Interviewer: The target is acylphosphatase from Bacteroidota: MNSLTRAGITVSGRVQGVGFRMWVKHQARSLDLSGFVRNCPDGSVYVEAEGGKEHVMQLISLCSTGPERSQVVDISYSFMPPTGTPEFIIR

The starting antibody Fv is: VH: QVQLVQSGAEVKKPGASVKVSCKASGYTITTSRTGWFRQAPGQGLEWIGDILPKDGKTNYNEIFKGKATMTADTSTNTAYMELSSLRSEDTAVYYCSRYFLVLGFGYWGQGTLVTVSS VL: DIQMTQRPDSLSASVGDRVTMSCKSSQSLYSESLKLIEFTWYQQKPGQPPKLLIYWADTLKSGVPDRFSGSGSGTDFTFTISSLQPEDIATYYCQNNGRDYITFGQGTKVEIK

Structure prediction before any mutation:
Amino acid sequence: MNSLTRAGITVSGRVQGVGFRMWVKHQARSLDLSGFVRNCPDGSVYVEAEGGKEHVMQLISLCSTGPERSQVVDISYSFMPPTGTPEFIIR
Amino acid sequence: QVQLVQSGAEVKKPGASVKVSCKASGYTITTSRTGWFRQAPGQGLEWIGDILPKDGKTNYNEIFKGKATMTADTSTNTAYMELSSLRSEDTAVYYCSRYFLVLGFGYWGQGTLVTVSS
Amino acid sequence: DIQMTQRPDSLSASVGDRVTMSCKSSQSLYSESLKLIEFTWYQQKPGQPPKLLIYWADTLKSGVPDRFSGSGSGTDFTFTISSLQPEDIATYYCQNNGRDYITFGQGTKVEIK
Repeated sequence: MNSLTRAGITVSGRVQGVGFRMWVKHQARSLDLSGFVRNCPDGSVYVEAEGGKEHVMQLISLCSTGPERSQVVDISYSFMPPTGTPEFIIR
Repeated sequence: QVQLVQSGAEVKKPGASVKVSCKASGYTITTSRTGWFRQAPGQGLEWIGDILPKDGKTNYNEIFKGKATMTADTSTNTAYMELSSLRSEDTAVYYCSRYFLVLGFGYWGQGTLVTVSS
Repeated sequence: DIQMTQRPDSLSASVGDRVTMSCKSSQSLYSESLKLIEFTWYQQKPGQPPKLLIYWADTLKSGVPDRFSGSGSGTDFTFTISSLQPEDIATYYCQNNGRDYITFGQGTKVEIK
């Protein structure tokens, strides 16, 4: 599909142990995105999201804010080739 | 389906205040930035400010500081903008909109006409 | 504050004409951290709220007809309608969409001759 976009997203701050991964899964599924979210050993959260370009960017915007209990300090992202992943999961 | 539905038109006298509501559906306003704008008859769009309900952070256009107050009720998923000390030049259509970082304002309410006349 | 200046204030053209308008910002809108241009074009038809057409200066939002296009970087931006249609009667606004500085141009009104 010519319209698929995939991004890797890194979120830093107080982002682990605050419901971030479950919140991201909920947001991604409501945006019809596939991919995954995981905690990183350095305390950050990593997300890969794939789908429509506007929806990927909407998820990045949401991740810059984070769920109510989080404190996001920084966010970075980069585009990468799509993989055709069927679901959005927590790793 | 993301939708923003605003309260109905209002007619006010100078000196009064008005509170416009913006009820969101299809998303949770708590973690989304809501912008407020106005457009006087025959004029361009004017940014009033925006609010992120999660932490209560607001940004105001300087000309609206002290005149506009933005709030949100996360339990009803509704954002509010109150404009005080109304004058005839405050006659305008007022809009709410959902903001996305680097994309802009992608979803807009239908507008609320506020008329200020003696 | 970032000032956004649109030219012309209004224009009149016939159906099928190529229509071009410009927007200048007082500061560069390129974001080094995001590697993106924080610049958006909106269409506002009479009696309706604004509609986002183009983001990142040149990227067409899904569902927007491809007769609309945008170009530019830094401070100078151009919006083009390749073949004006009757339903394109509207005012077009440019906007910086940085988090801390939200300003719109004054608008360019497009009318049919």

Designer: All structures and binding effects here are computed predictions, not measurements.

Interviewer: Numbering each chain sequentially, does HC L103Y with LC S62Y make a weaker or stronger partner?

Designer: Much weaker, the prediction says. HC L103 in CDR-H3 packs against target M57, and LC S62 in CDR-L2 hydrogen-bonds to target E54. The variant has no reliable placement; bulky tyrosines may crowd that helix.

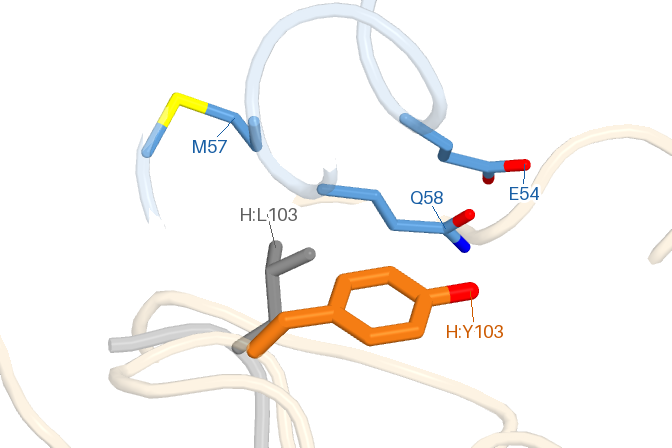
HC L103Y near target E54, M57 and Q58, with the old side chain gray, the new orange and the target blue. Only one of the repeated predictions is pictured each time, with dashes for its possible hydrogen bonds; the text counts only contacts that most of the models share.

Interviewer: Your verdict on HC T34I/F100L with LC R99I: tighter, looser or the same?

Designer: Predicted far looser. Only HC F100, in CDR-H3, has steady contacts, against target Q58 and S61. Leucine might cover them less well, but the new complex is too uncertain to tell.

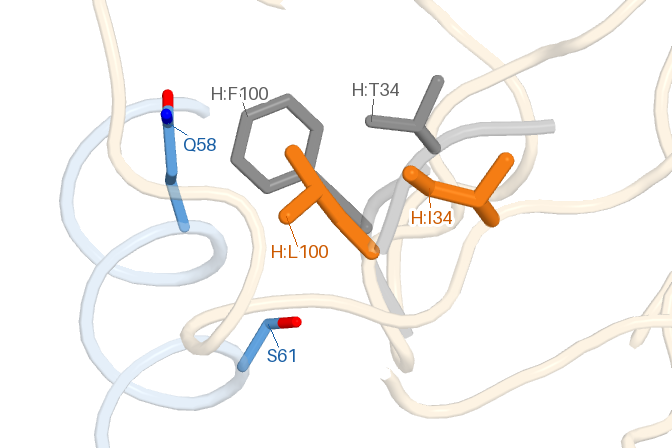
HC F100L and T34I with target Q58 and S61.

Interviewer: Rank HC F100L with LC L34T against the current lead.

Designer: The lead is expected to bind far more strongly. LC L34 in CDR-L1 only grazes target Y77. F100L recurs in another unresolved complex, suggesting the ring matters, though it never changes alone.

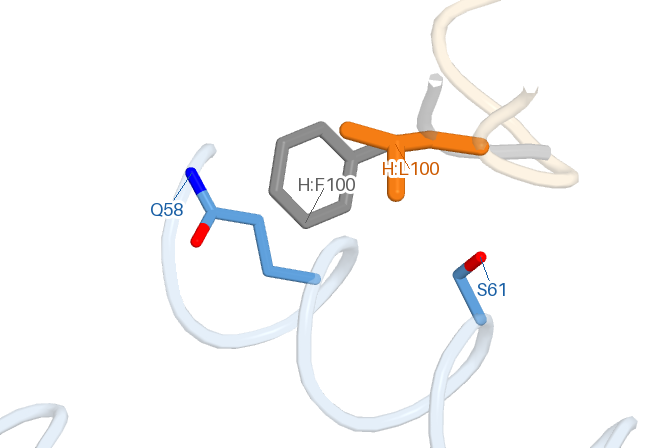
HC F100L beside target Q58 and S61.

Interviewer: Is binding impaired by HC T31N/L103F with LC K61H?

Designer: Yes, severely, in the model. HC T31 in CDR-H1 rests on target W23 and P67, HC L103 on M57, and LC K61 in CDR-L2 on E54. With no trustworthy new structure, the cause stays open.

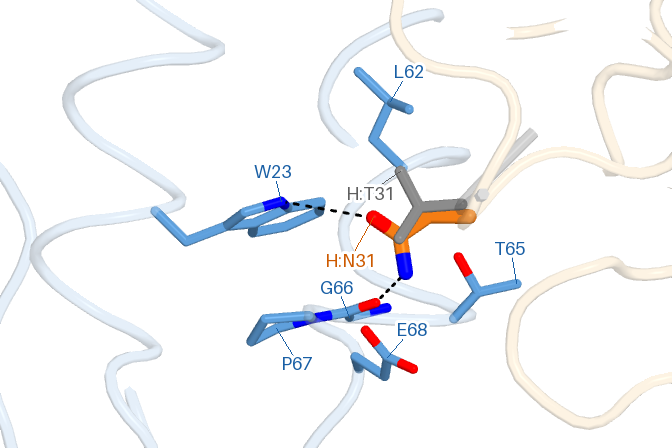
HC T31N near target W23 and P67.

Interviewer: Is HC T31S/S32K/Y107R a weaker or stronger partner?

Designer: Predicted much weaker, without a settled pose. Serine lacks a methyl that may help HC T31 pack. HC S32 and Y107 only brush target L62 and Q58, and long cations may fit poorly there.

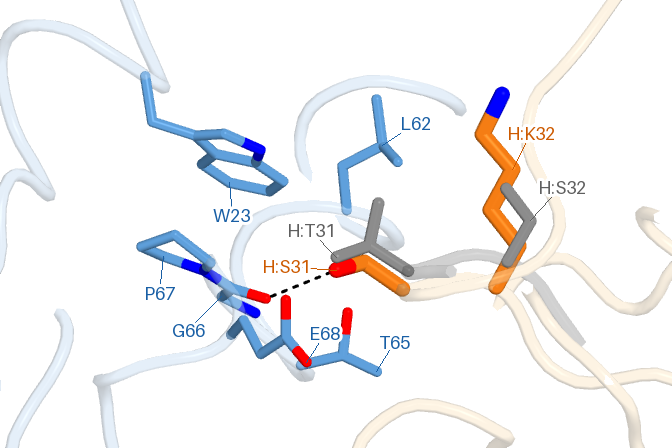
HC T31S and S32K near target W23, L62 and P67.

Interviewer: Tighter or looser with HC L101R and LC S62N?

Designer: Looser, by prediction. HC L101 in CDR-H3 packs on target S61 and hydrogen-bonds to it through its backbone, while LC S62 holds E54. Either replacement could disturb this close fit, but their placement is uncertain.

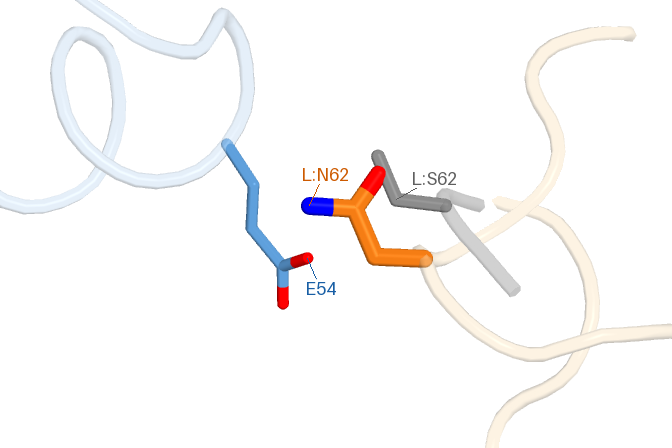
LC S62N beside target E54.

Interviewer: How does HC S32T/L52R rank against the current lead?

Designer: Far below it in predicted binding. HC S32 hardly reaches target L62, but HC L52 in CDR-H2 lies against T65. Arginine may put charge where nonpolar packing suits, though no dependable geometry emerges.

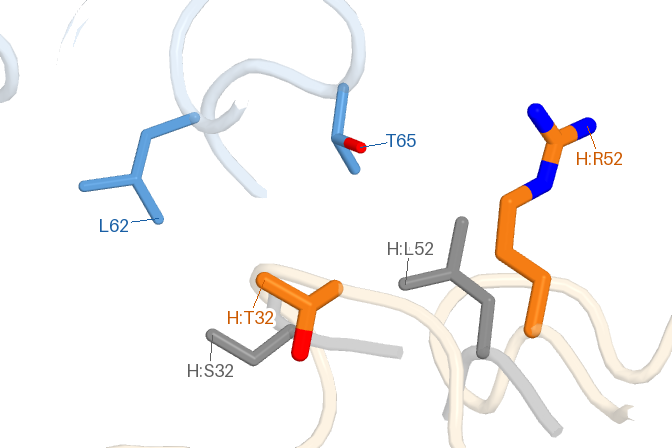
HC S32T and L52R with target L62 and T65.

Interviewer: Does LC L34Q/I102V impair binding?

Designer: Not at all; predicted binding improves. Where leucine grazed target Y77, LC Q34 packs on it and hydrogen-bonds to both Y77 and the I75 backbone. An amide plausibly suits this strand's exposed polar groups. LC L36 also gains packing on Y77, while LC position 102 in CDR-L3 has no steady contact either way. Both mutations enter the lead.

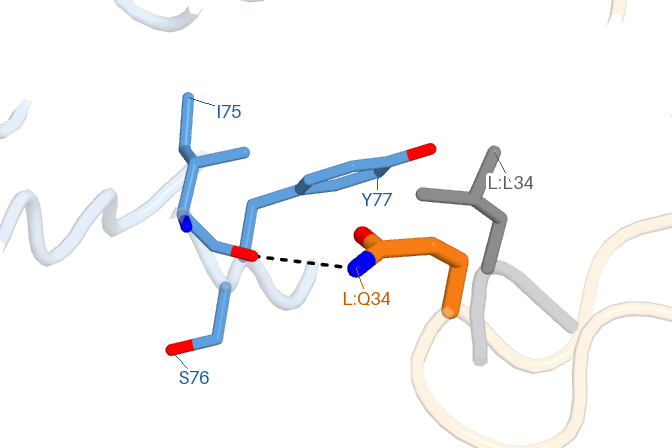
LC L34Q beside target I75, S76 and Y77.

Interviewer: Weaker or stronger with HC T30P and LC L36I/R99T?

Designer: Much weaker, as modelled, with no credible docking. HC T30 and LC R99 only skim target E68 and I75, whereas LC L36 packs on Y77. Proline could distort CDR-H1, or isoleucine's branching could spoil that packing.

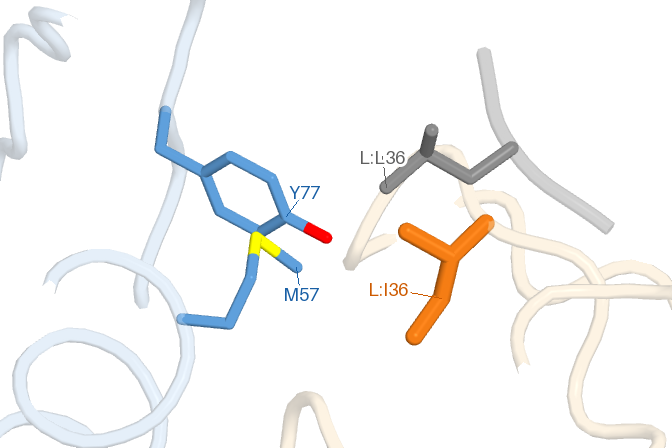
LC L36I, overlaid on the earlier design's pose, near target M57 and Y77.

Interviewer: Your verdict on HC T31Y/V102Y with LC G98R?

Designer: Predicted far tighter. HC Y31 keeps threonine's packing on target W23 and P67, extends it to T65 and E68, and hydrogen-bonds to E68 and, through its own backbone, T65. In CDR-H3, HC V102 packed on M57; tyrosine also reaches I60 and Y77. The rings probably fill surface the smaller residues left uncovered, though neither is tested alone. LC R98 in CDR-L3, like the glycine, makes no steady contact.

Elsewhere, HC K54 gains packing on T65, HC Y107 loses a hydrogen bond to Q58, and LC Q34 and L36 stop packing on Y77. All three mutations carry forward.

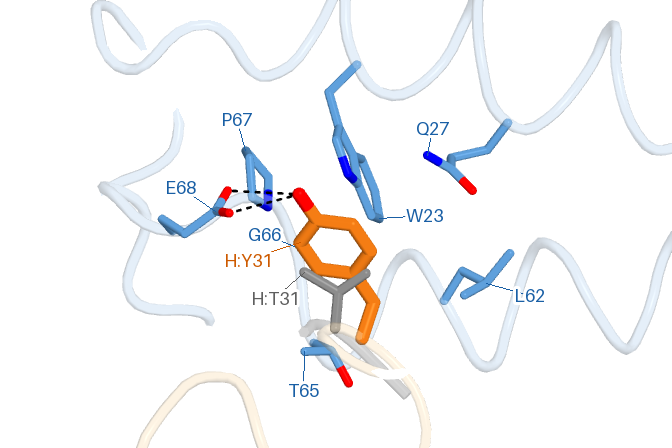
HC T31Y among target W23, T65, P67 and E68.

Interviewer: Rank HC Y31R with LC L60R against the current lead.

Designer: The lead is predicted to be much stronger. LC L60 scarcely meets target E54. Arginines near E54 and E68 sound complementary, yet no convincing complex forms, perhaps because HC Y31's ring is gone.

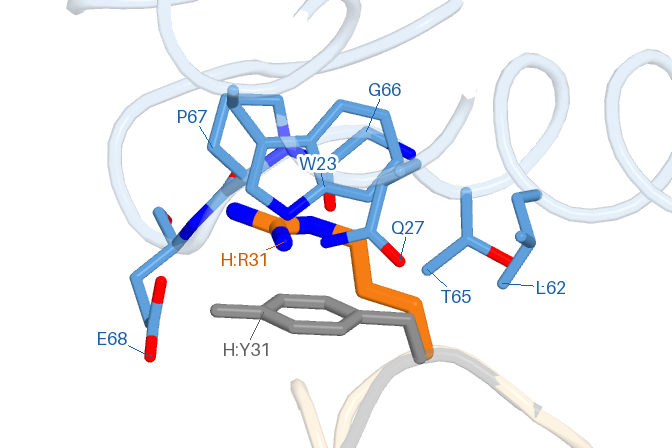
HC Y31R, overlaid on the earlier design's pose, near target W23, P67 and E68.

Interviewer: Is binding impaired by HC Y102M with LC K61R?

Designer: Yes, heavily, by prediction. HC M102 keeps target M57 and Y77 but loses I60, and LC R61 only grazes E54, where lysine packed. A flexible methionine seems a poor substitute for a broad ring, though either mutation could be responsible.

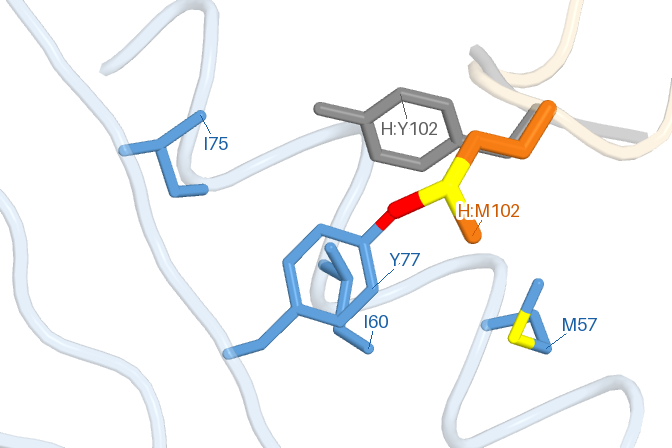
HC Y102M with target M57, I60 and Y77.

Interviewer: Is HC S32N/K54F/Y107D weaker or stronger?

Designer: Expected to be far weaker, with its pose undetermined. HC S32 and Y107 are marginal contacts. HC K54 in CDR-H2, however, hydrogen-bonds to the backbone of target T65, G66, P67 and S70, and to S70's side chain. Phenylalanine's ring cannot donate those bonds, a likely cause.

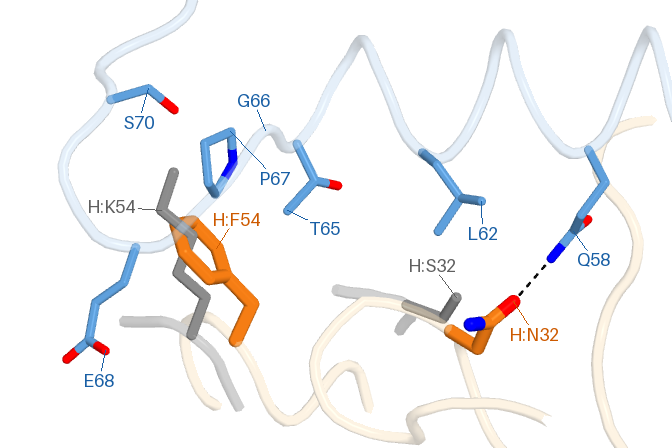
HC K54F and S32N near target L62, T65, G66, P67 and S70.

Interviewer: Tighter or looser with HC Y31T/F100R?

Designer: Much looser in the prediction, and not reliably placed. This removes the rings lying on target W23 and P67 and on Q58 and S61. Threonine worked at HC position 31 initially, but with less reach.

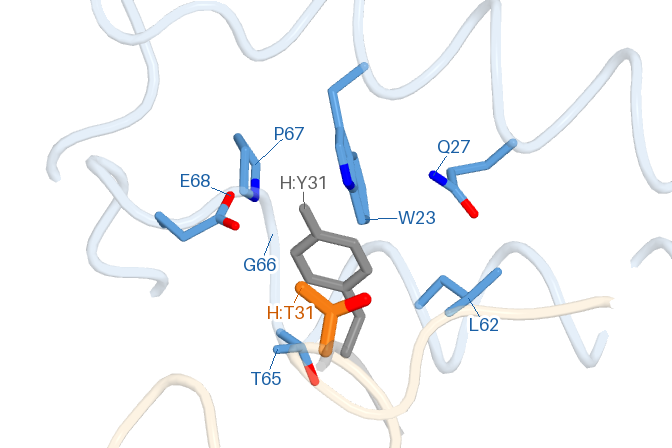
HC Y31T, overlaid on the earlier design's pose, near target W23, P67 and E68.

Interviewer: Which binds more strongly, HC L101I/Y102H or the current lead?

Designer: The lead, as computed. HC I101 preserves the target S61 contacts and adds I60. HC H102 packs on and hydrogen-bonds to Y77 but gives up M57 and I60. That lost hydrophobic coverage probably outweighs the gains.

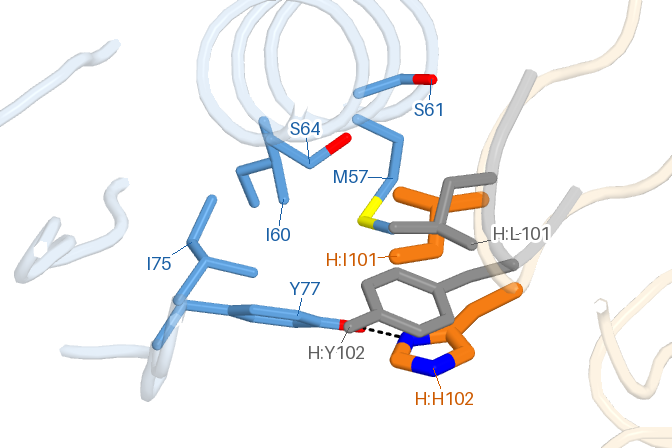
HC L101I and Y102H with target M57, I60, S61 and Y77.

Interviewer: Does HC Y31T/T34I/L103I impair binding?

Designer: Yes, the predicted loss is large. HC T31 packs only on target L62, and HC K54 loses its G66 hydrogen bond and its packing on T65 and P67. HC I34 stays out of contact, while HC I103 keeps M57 and adds Q58. LC W56 gains K53 and LC K61 forms a salt bridge with E54, apparently too little to offset the loosened target loop.

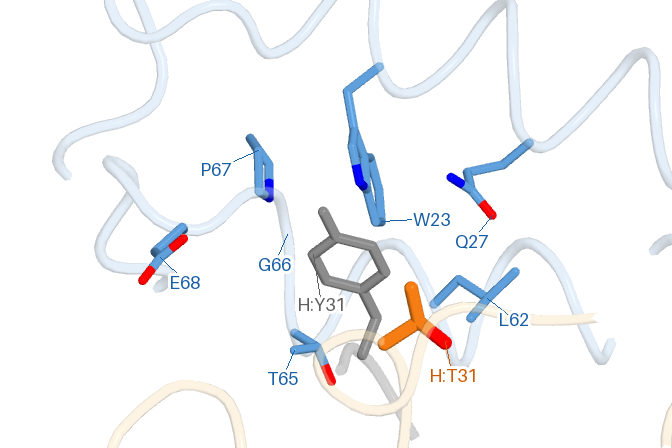
HC Y31T near target W23, L62 and P67.

Interviewer: Weaker or stronger with HC Y31F/Y99V/F100S?

Designer: Predicted much weaker, with no clear binding arrangement. HC F31 lacks the hydroxyl that presumably bonds to target E68, HC Y99 only brushed S61, and serine removes HC F100's ring. The hydroxyl's own worth remains unknown.

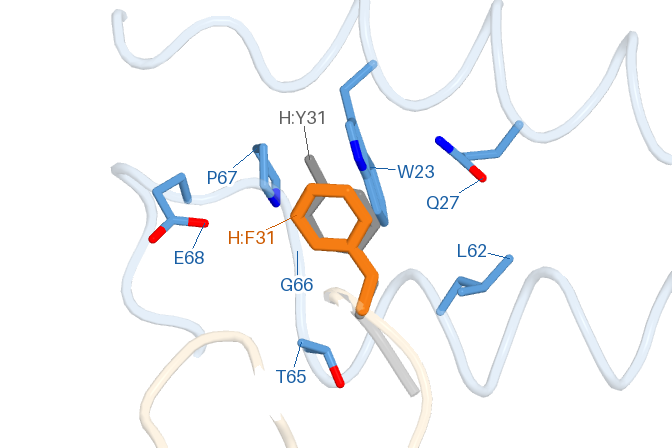
HC Y31F near target W23, P67 and E68.

Interviewer: Your verdict on HC F100Y/Y102R/L103R?

Designer: Far looser, the model indicates. These CDR-H3 residues cover target Q58, S61, M57, I60 and Y77. Arginines probably suit that largely hydrophobic patch poorly, but the variant's contacts cannot be resolved.

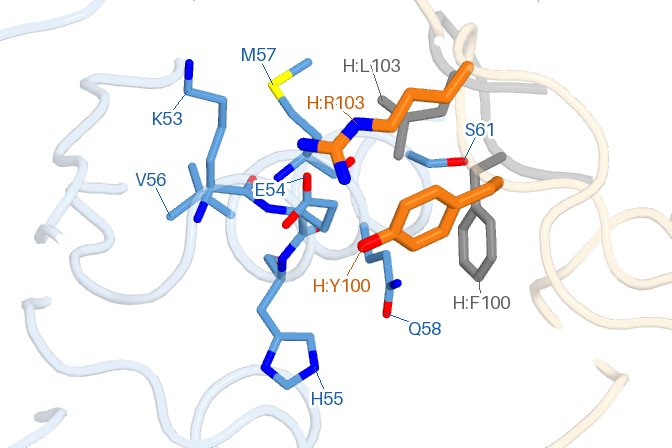
HC F100Y and L103R, overlaid on the earlier design's pose, near target M57, Q58 and S61.

Interviewer: Which design is best overall?

Designer: The one with HC T31Y/V102Y and LC L34Q/G98R/I102V, predicted to bind far better than the start, with a confidently modelled interface: VH: QVQLVQSGAEVKKPGASVKVSCKASGYTITYSRTGWFRQAPGQGLEWIGDILPKDGKTNYNEIFKGKATMTADTSTNTAYMELSSLRSEDTAVYYCSRYFLYLGFGYWGQGTLVTVSS VL: DIQMTQRPDSLSASVGDRVTMSCKSSQSLYSESQKLIEFTWYQQKPGQPPKLLIYWADTLKSGVPDRFSGSGSGTDFTFTISSLQPEDIATYYCQNNRRDYVTFGQGTKVEIK

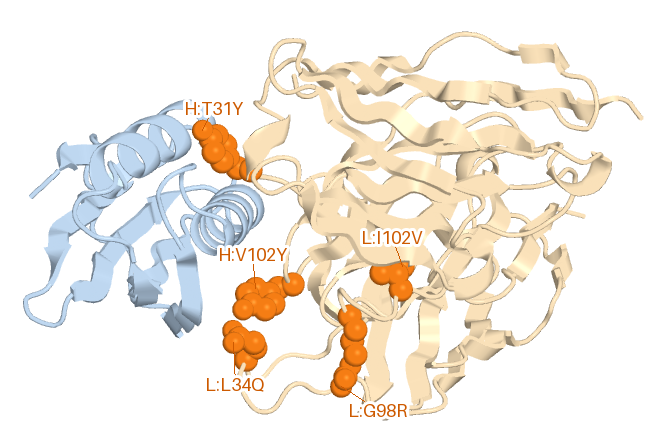
The final complex, with the target pale blue, the binder pale orange and side chains differing from the start as orange spheres.

Interviewer: What does this target want from a binder?

Designer: The predictions favor tyrosine at HC 31, spanning target W23 and T65 to E68, and at HC 102, covering M57, I60 and Y77. They favor a lysine donor at HC 54 for the target loop's backbone, and nonpolar HC L52, F100, L101 and L103 along the helix.

On the light chain, they favor Y55, K61 and S62 around target E54, W56 against M57 and F79, and glutamine at position 34 by the strand. They disfavor shrinking the aromatic residues, replacing HC K54 with a ring, and putting arginine at packing positions. Since mutations always come in groups, each individual preference is an inference.